Student: How does a small helical binder grip a site made largely of loops, where prolines and glycines sit among charged and aromatic side chains?

Tutor: Such a surface offers nonpolar patches, charges and exposed backbone, each calling for different chemistry. Our target is a pyridoxamine 5'-phosphate oxidase N-terminal domain-containing protein. All the structures and binding outcomes we discuss are computed, and none is measured.

Student: The target sequence is: MKEELRARARAVIDGNLYMVLATVGPDGAPWASPVFYATEDGRDFYWMSSPEVTHSRNVAHEPRVSIVLHDSTAKVGTAAPLALYLSARAEELDGDGIPEALRVYPGDPSRGGRPPAPEAVRAPGKWRMYRARVTEYSVICPRDGGPCAEHGLDHEHRTTLEL

The starting binder, our first running best, is: GLDRSKVKGFTEEQIDDVIAFHRQYVNALILDTEETPEEAIEDVAELLVLYLKDYKGEDVSYEQAKEALQIVYEANQ

Folding the sequences together gives this model.
Amino acid sequence: MKEELRARARAVIDGNLYMVLATVGPDGAPWASPVFYATEDGRDFYWMSSPEVTHSRNVAHEPRVSIVLHDSTAKVGTAAPLALYLSARAEELDGDGIPEALRVYPGDPSRGGRPPAPEAVRAPGKWRMYRARVTEYSVICPRDGGPCAEHGLDHEHRTTLEL
Amino acid sequence: GLDRSKVKGFTEEQIDDVIAFHRQYVNALILDTEETPEEAIEDVAELLVLYLKDYKGEDVSYEQAKEALQIVYEANQ
């Protein structure tokens, strides 16, 4: 069961181009942003953004973020999980973090992405590289009409995974 | 779709790069920043010029990059 869920979670990561990044600003307001990501290991997620956009300013204020990955085109009734939930800490990269990010970003060429020039993603360039490092993975805990096998819970809940 | 002959002064491979930059960066800026399409295209044109120079050794002007991105943007409306 857990191995099947892990395989499905990896398939969700590999099958998407964008993730929904949830950030929080100084006023406590939530903000959701789709960002084009790349990841090699499913633990470090990289993207490029202007440091002036809302989600970048929010990350500078509060580095804890939430991420959702899902295939919104899957037909109703297809196999779960359709959504992967990540808790992560995000940061703007500088120095040696930039070439490390560019080794991974924008991912496999088949995704059609193009990397930024290194000078564009450091001062005085207008853009930056960002990394979210995952601290927890979760999915909807599977149930077969009754209490789940893992927790004995007879209602919707999440279960954590180790990837 | 896109009439590639409208993207004057670009090779077919460079046109693919323009399309990728529109998809990957122009659309993202519009969604994330409430920038106008014109503002997003201006910012990404600079990124495109730097990419072509640094990764391919190819020189295009900012104005050429901006025009190419505008053409691709309009073709996708």
């Amino acid at each position: 069961m857990k191995e099947e869920l892990r395989a499905r979670a990896r398939a969700v990561i590999d099958g998407n181009l964008y993730m929904v990044l949830a950030t929080v600003g100084p006023d406590g307001a939530p903000w959701a942003s789709p960002v084009f990501y790349a990841t090699e290991d499913g633990r470090d997620f990289y993207w490029m953004s202007s440091p002036e956009v809302t989600h970048s300013r929010n990350v500078a204020h509060e580095p804890r973020v939430s991420i959702v990955l899902h295939d919104s085109t899957a037909k109703v009734g297809t196999a779960a999980p359709l959504a992967l939930y990540l808790s992560a800490r995000a940061e703007e990269l500088d120095g040696d973090g930039i070439p490390e990010a560019l080794r991974v970003y924008p991912g496999d060429p088949s995704r059609g992405g193009r990397p930024p020039a290194p000078e564009a993603v450091r001062a005085p360039g207008k853009w930056r590289m960002y990394r979210a490092r995952v601290t927890e993975y979760s999915v909807i805990c599977p149930r077969d009409g009754g209490p789940c096998a893992e927790h004995g819970l007879d209602h919707e809940h999440r279960t954590t995974l180790e990837l | 779709g896109l009439d590639r002959s409208k993207v004057k002064g670009f090779t077919e491979e460079q046109i693919d790069d323009v399309i990728a930059f529109h998809r990957q960066y122009v659309n993202a800026l519009i969604l994330d920043t409430e920038e106008t399409p014109e503002e997003a295209i201006e910012d990404v044109a600079e990124l495109l010029v730097l990419y072509l120079k640094d990764y391919k050794g190819e020189d295009v002007s900012y104005e050429q990059a901006k025009e190419a991105l505008q053409i691709v943007y309009e073709a996708n409306q």

Binder Thr33, in helix 1, rests against target Val53. Hypothetically, would T33I make binding worse or better?

Tutor: Neither, by prediction. Isoleucine touches the same valine, so the extra nonpolar bulk apparently adds little. We keep threonine.

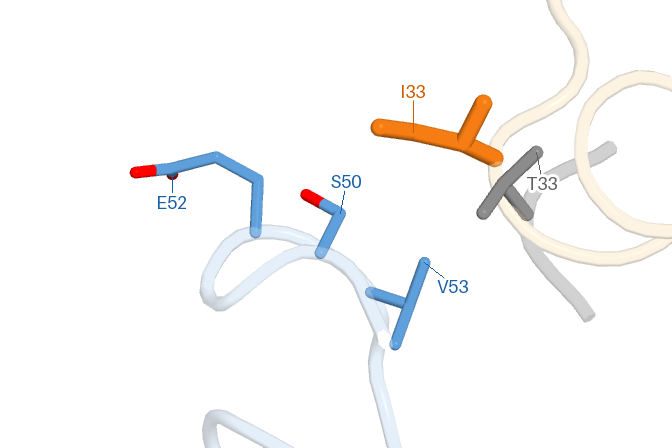
T33I near target Ser50, Glu52 and Val53, with the old side chain gray, the new one orange and target residues blue. Each close-up shows one of several predicted models, with close polar atoms joined by dashes; some don't hold up in repeat predictions, and the text doesn't count them.

Student: Binder Asp32 in helix 1 contacts target His55, while Tyr51 in helix 2 lies against target Arg114 and Pro115. What happens to binding in the D32F/Y51Q mutant?

Tutor: It likely drops sharply, and the binder cannot be placed reliably. Losing an aromatic face against arginine and proline could explain that, but so could crowding at position 32. Neither swap stays.

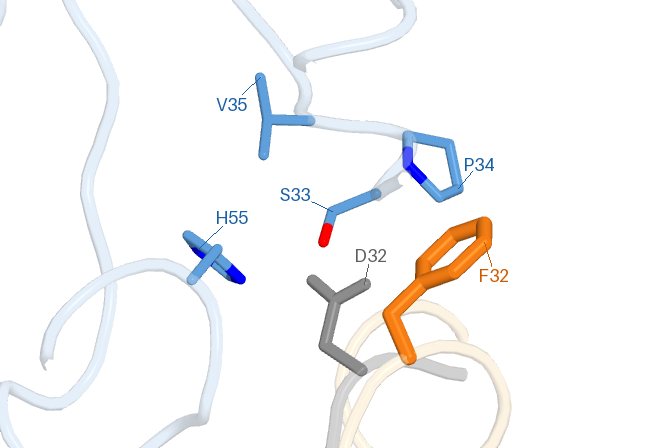
D32F, with the mutant laid onto the earlier pose, near target Ser33, Pro34, Val35 and His55.

Student: Binder Val26, in helix 1, has no lasting target contact. Does V26F compromise recognition?

Tutor: No, predicted recognition improves, making this the running best. Phe26 makes no lasting contact either, but binder Asp32 gains hydrogen bonds to target Trp31 and Ser33. The ring may act indirectly, by adjusting how the binder's helices sit.

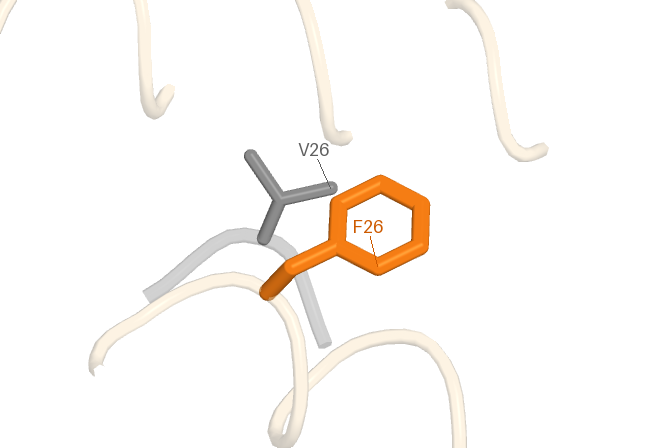
V26F, with no target residue close enough to draw.

Student: Binder Phe21, in helix 1, leans on target Arg114. Predict the outcome of F21I on complex formation.

Tutor: It is predicted to be favoured, and the swap is carried forward. Ile21 still meets Arg114, while binder Asp43 gains packing with target Lys126 and Trp127 and a backbone hydrogen bond to the latter. Perhaps a smaller nonpolar group lets the binder settle better.

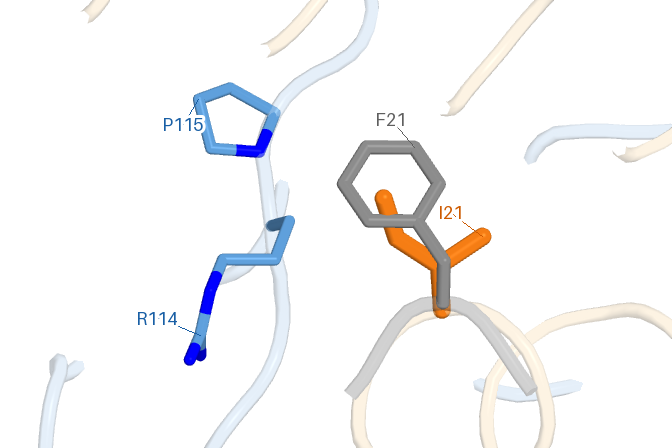
F21I beside target Arg114 and Pro115.

Student: Binder Gln24, in helix 1, touches target Phe36, Gly113 and Arg114, and hydrogen-bonds to Tyr105 and the Arg114 backbone. Binder Asp32 now bonds to target Trp31, Ser33, Thr54 and His55. What consequence does Q24N/D32Q have?

Tutor: Modelled binding becomes stronger, so both join the running best. The shorter Asn24 keeps the hydrogen bonds glutamine made. Gln32 changes partners, bonding to target Ser49 and the Pro34 backbone while touching His55. Unlike aspartate, its amide can donate to a backbone carbonyl, which may help, though the credit cannot be divided between the swaps.

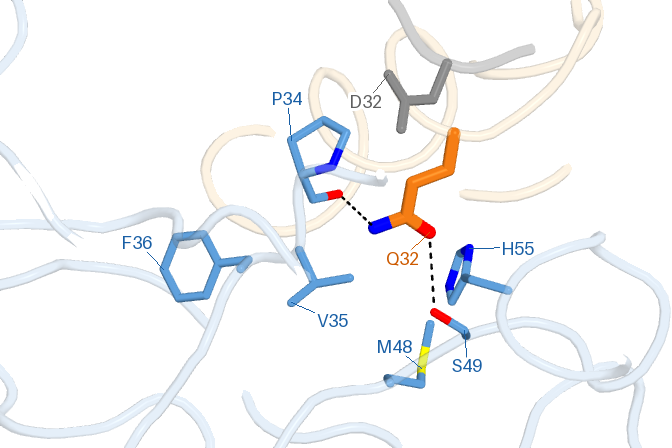
D32Q, with the old binder laid onto the new pose, among target Pro34, Val35, Phe36, Met48, Ser49 and His55.

Student: Binder Tyr25, in helix 1, nestles against target Met48, Tyr105 and Pro116 and hydrogen-bonds to the Arg114 backbone. Would Y25V make binding worse or better?

Tutor: Much worse, the prediction says, so tyrosine stays. Val25 retains only Met48, and neighbouring binder Asn24 loses its bond to target Tyr105. Valine presumably lacks both the reach to fill this space and a hydroxyl to engage the loop.

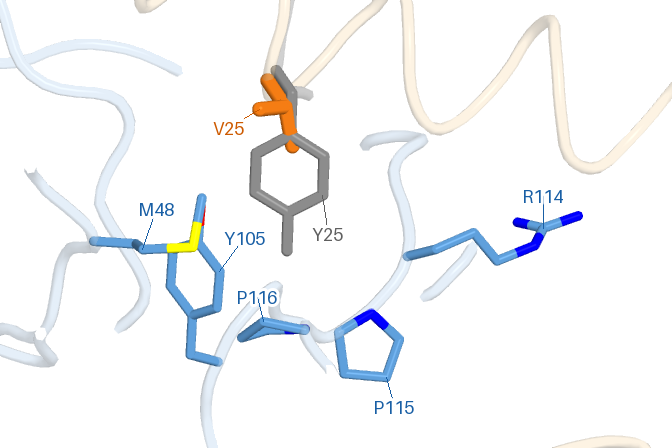
Y25V among target Met48, Tyr105, Arg114, Pro115 and Pro116.

Student: Binder Ala28, in helix 1, makes a backbone hydrogen bond to target Tyr18. Binder Tyr51 bonds to target Arg114 and lies against it and Pro115. What happens with A28M/Y51K?

Tutor: Binding likely falls steeply, with no dependable docked arrangement, and both are discarded. Lysine would replace a ring with a positive charge beside arginine, and methionine may not fit where alanine does. Either could be responsible.

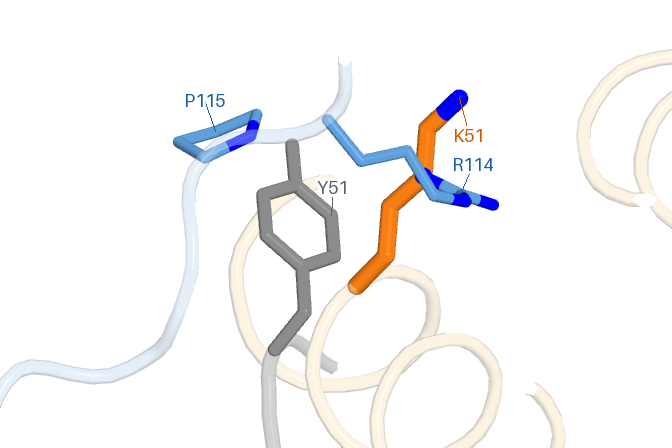
Y51K beside target Arg114 and Pro115.

Student: Further along helix 2 from Tyr51, binder Tyr55 covers target Pro115 and Pro116 and hydrogen-bonds to the Pro116 backbone. Does Y51A/Y55F compromise recognition?

Tutor: Yes, severely in the prediction, which again finds no trustworthy placement. Alanine removes one ring and phenylalanine removes the other's hydroxyl, probably loosening the hold on this proline-rich loop. We cannot apportion the loss, and both tyrosines remain.

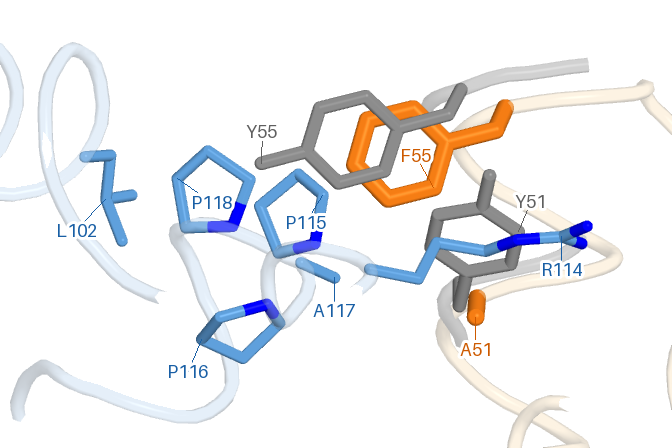
Y55F and Y51A near target Leu102, Arg114, Pro115, Pro116, Ala117 and Pro118.

Student: Binder Asp54, in helix 2, touches target Ala117 and sits near Glu119. Binder Gln64, in helix 3, has no regular target partner. How does D54S/Q64D affect complex formation?

Tutor: It is predicted to be favoured, giving a new running best. Ser54 keeps the Ala117 contact, and Asp64 remains uninvolved. Elsewhere, binder Asn24 reaches target Pro106, and Gln32 bonds to the target's Phe36 backbone. Removing repulsion between neighbouring carboxylates is a plausible reason, although the serine is not tested alone.

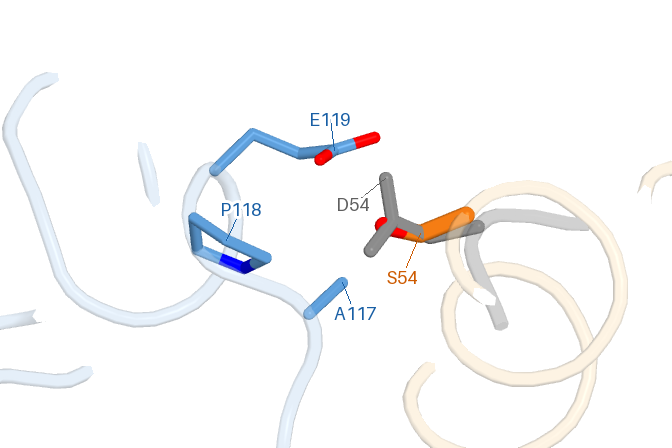
D54S beside target Ala117, Pro118 and Glu119.

Student: Binder Asn27, in helix 1, only grazes target Tyr18. What consequence does N27D have?

Tutor: Essentially none; computed binding is about unchanged, and asparagine stays. Aspartate is just as marginal against Tyr18. Some contacts come and go elsewhere, but this peripheral position seems to tolerate the charge.

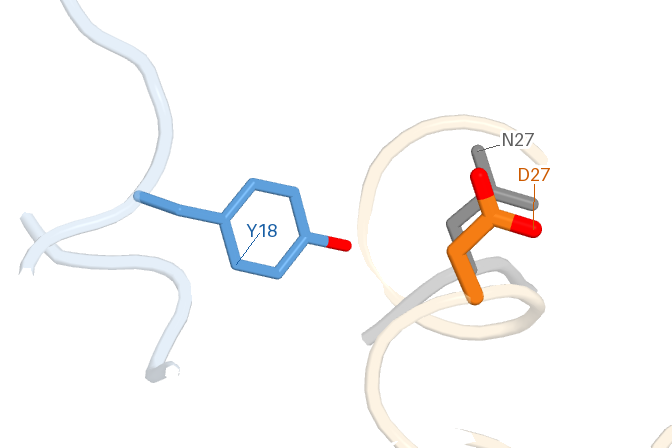
N27D beside target Tyr18.

Student: In helix 1, binder Asp17 forms a salt bridge with target Arg114, and Leu29 brushes target Trp127. Would D17E/L29A make binding worse or better?

Tutor: Worse, as modelled, so we drop both. Glu17 preserves the bridge, Ala29 loses touch with the target, and binder Gln32 loses its bonds to the backbones of target Phe36 and Met48. Those bonds also vanish harmlessly with N27D, so they are an incomplete explanation. Lost leucine packing or the longer acid might matter.

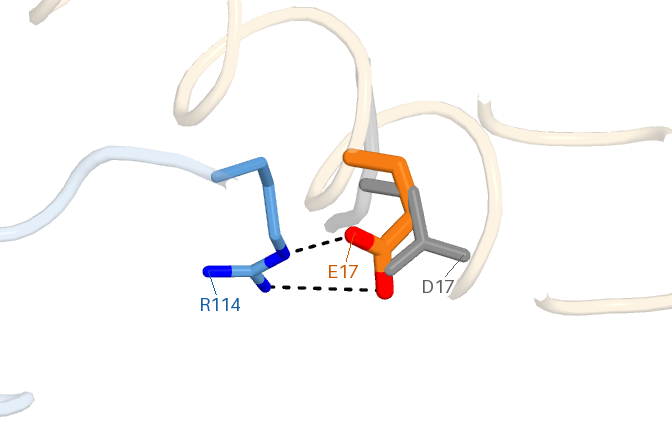
D17E beside target Arg114.

Student: Neither binder Val7, in a loop, nor His22, in helix 1, holds a steady target contact. What happens with V7I/H22Y?

Tutor: Binding likely goes up, and this mutant becomes the running best. Neither new residue engages the target consistently, so the contacts do not explain the gain. Better packing within the binder is only a guess.

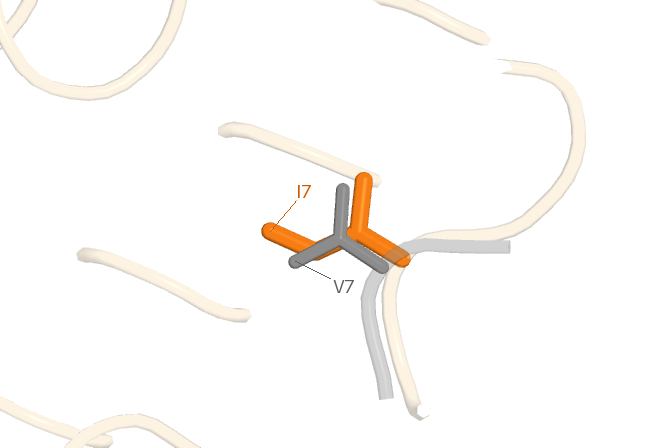
V7I, with no target residue near enough to show.

Student: In helix 2, binder Leu47 sits against target Met48 and Trp127, and Tyr51 against target Arg114 and Pro115. Does L47Q/Y51F compromise recognition?

Tutor: Yes, predicted recognition suffers badly, and neither is kept. Gln47 loses Met48, Phe51 loses Pro115, and binder Tyr25 loses target Tyr105. A polar amide probably suits the greasy patch between methionine and tryptophan poorly, though this pair alone cannot settle the blame.

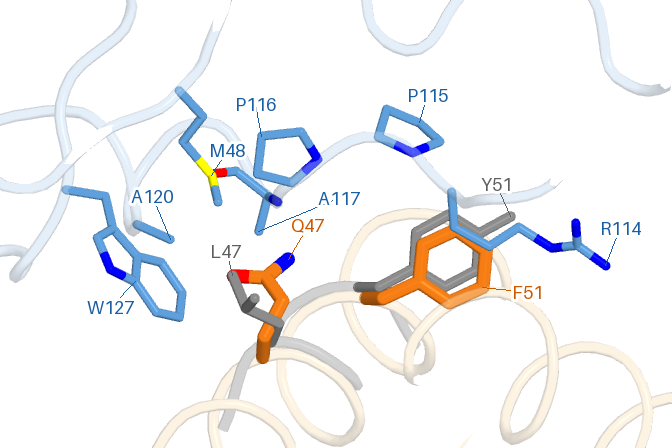
L47Q and Y51F among target Met48, Arg114, Pro115, Pro116, Ala117, Ala120 and Trp127.

Student: Binder Asp43, in helix 2, pairs with target Lys126 and touches Trp127. Binder Tyr55 spans target Pro115 to Ala117, with its bond to the Pro116 backbone. Predict the outcome of D43E/Y55I on complex formation.

Tutor: It is predicted to be strongly disfavoured, leaving the running best as it is. Glu43 keeps Trp127 but loses the salt bridge, while Ile55 scarcely reaches the loop and loses the hydrogen bond. Either loss could matter, as both positions seem to depend on side-chain reach.

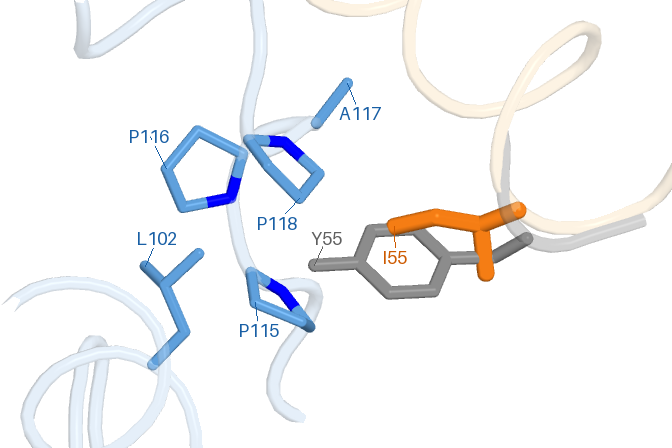
Y55I near target Leu102, Pro115, Pro116, Ala117 and Pro118.

Student: Binder Leu29 still just skims target Trp127, and Tyr51 still rests on target Arg114 and Pro115. What consequence does L29I/Y51F have?

Tutor: Little or none for predicted binding, so it is not adopted. Ile29 packs against Trp127 and Phe51 keeps both partners, although binder Glu46 loses its salt bridge to target Lys126. The ring at 51 thus seems more important than the hydroxyl. That points to Gln47 as the main trouble in L47Q/Y51F, unless Ile29 is compensating here.

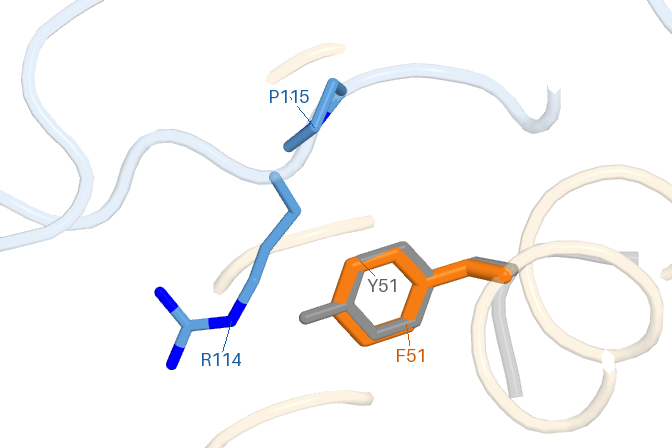
Y51F beside target Arg114 and Pro115.

Student: Given binder Leu47's place against target Met48 and Trp127, would L47M make binding worse or better?

Tutor: Worse, by prediction, so leucine stays. Met47 keeps both partners, but binder Asn24 shifts, leaving target Pro106 and the Gly112 backbone for Phe36 and Gly113. Being nonpolar is apparently not enough; leucine's branched shape may seat the binder better than a flexible, unbranched chain.

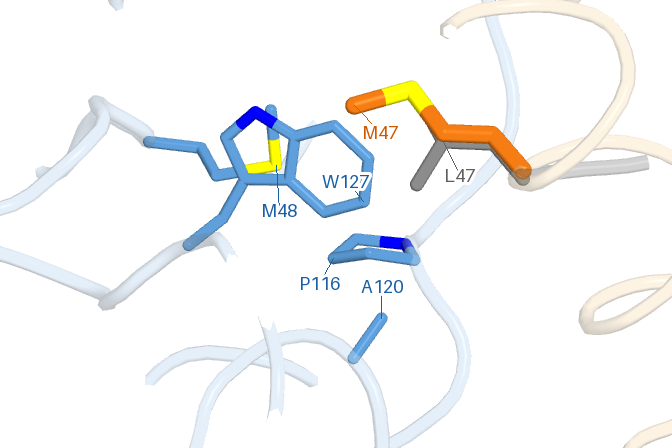
L47M among target Met48, Pro116, Ala120 and Trp127.

Student: Which design is best overall?

Tutor: The one carrying V7I/F21I/H22Y/Q24N/V26F/D32Q/D54S/Q64D. It is predicted to bind far better than the start, with a confidently modelled interface.

Its sequence is: GLDRSKIKGFTEEQIDDVIAIYRNYFNALILQTEETPEEAIEDVAELLVLYLKSYKGEDVSYEDAKEALQIVYEANQ

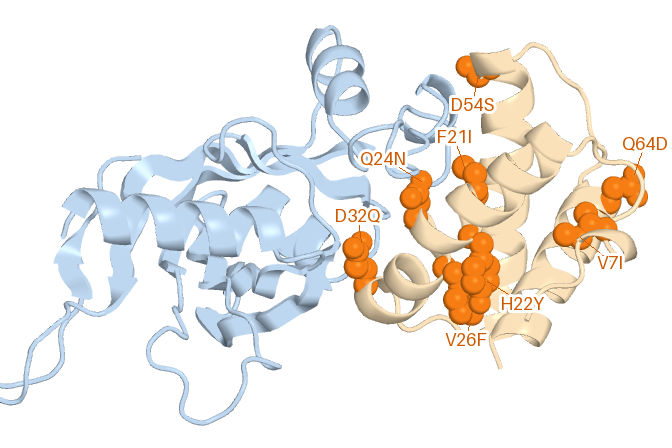
The final complex, with the target pale blue, the binder pale orange and side chains that differ from the start as orange spheres.

Student: What does this target want from a binder?

Tutor: The predictions favor a close fit around the target loop from Gly112 to Ala117. On the binder, that means Tyr25 and Tyr55 for ring packing and bonds to the target backbone, an aromatic ring at 51, and an acid at 17 with isoleucine at 21 against target Arg114. Branched, nonpolar Leu47 suits target Met48 and Trp127, with binder Asp43 and Glu46 pairing with target Lys126. The amides Asn24 and Gln32 supply further hydrogen bonds, and neutral Ser54 sits near target Glu119, though these three come from paired swaps. Positions without steady target contacts, such as 26, can also help.

The predictions argue against shrinking binder Tyr25 or replacing Leu47 with methionine. Less certainly, because the evidence comes from pairs, avoid losing the ring at 51 or the tyrosine at 55, a polar group at 47, bulky nonpolar groups at 28 or 32, and a negative charge beside target Glu119.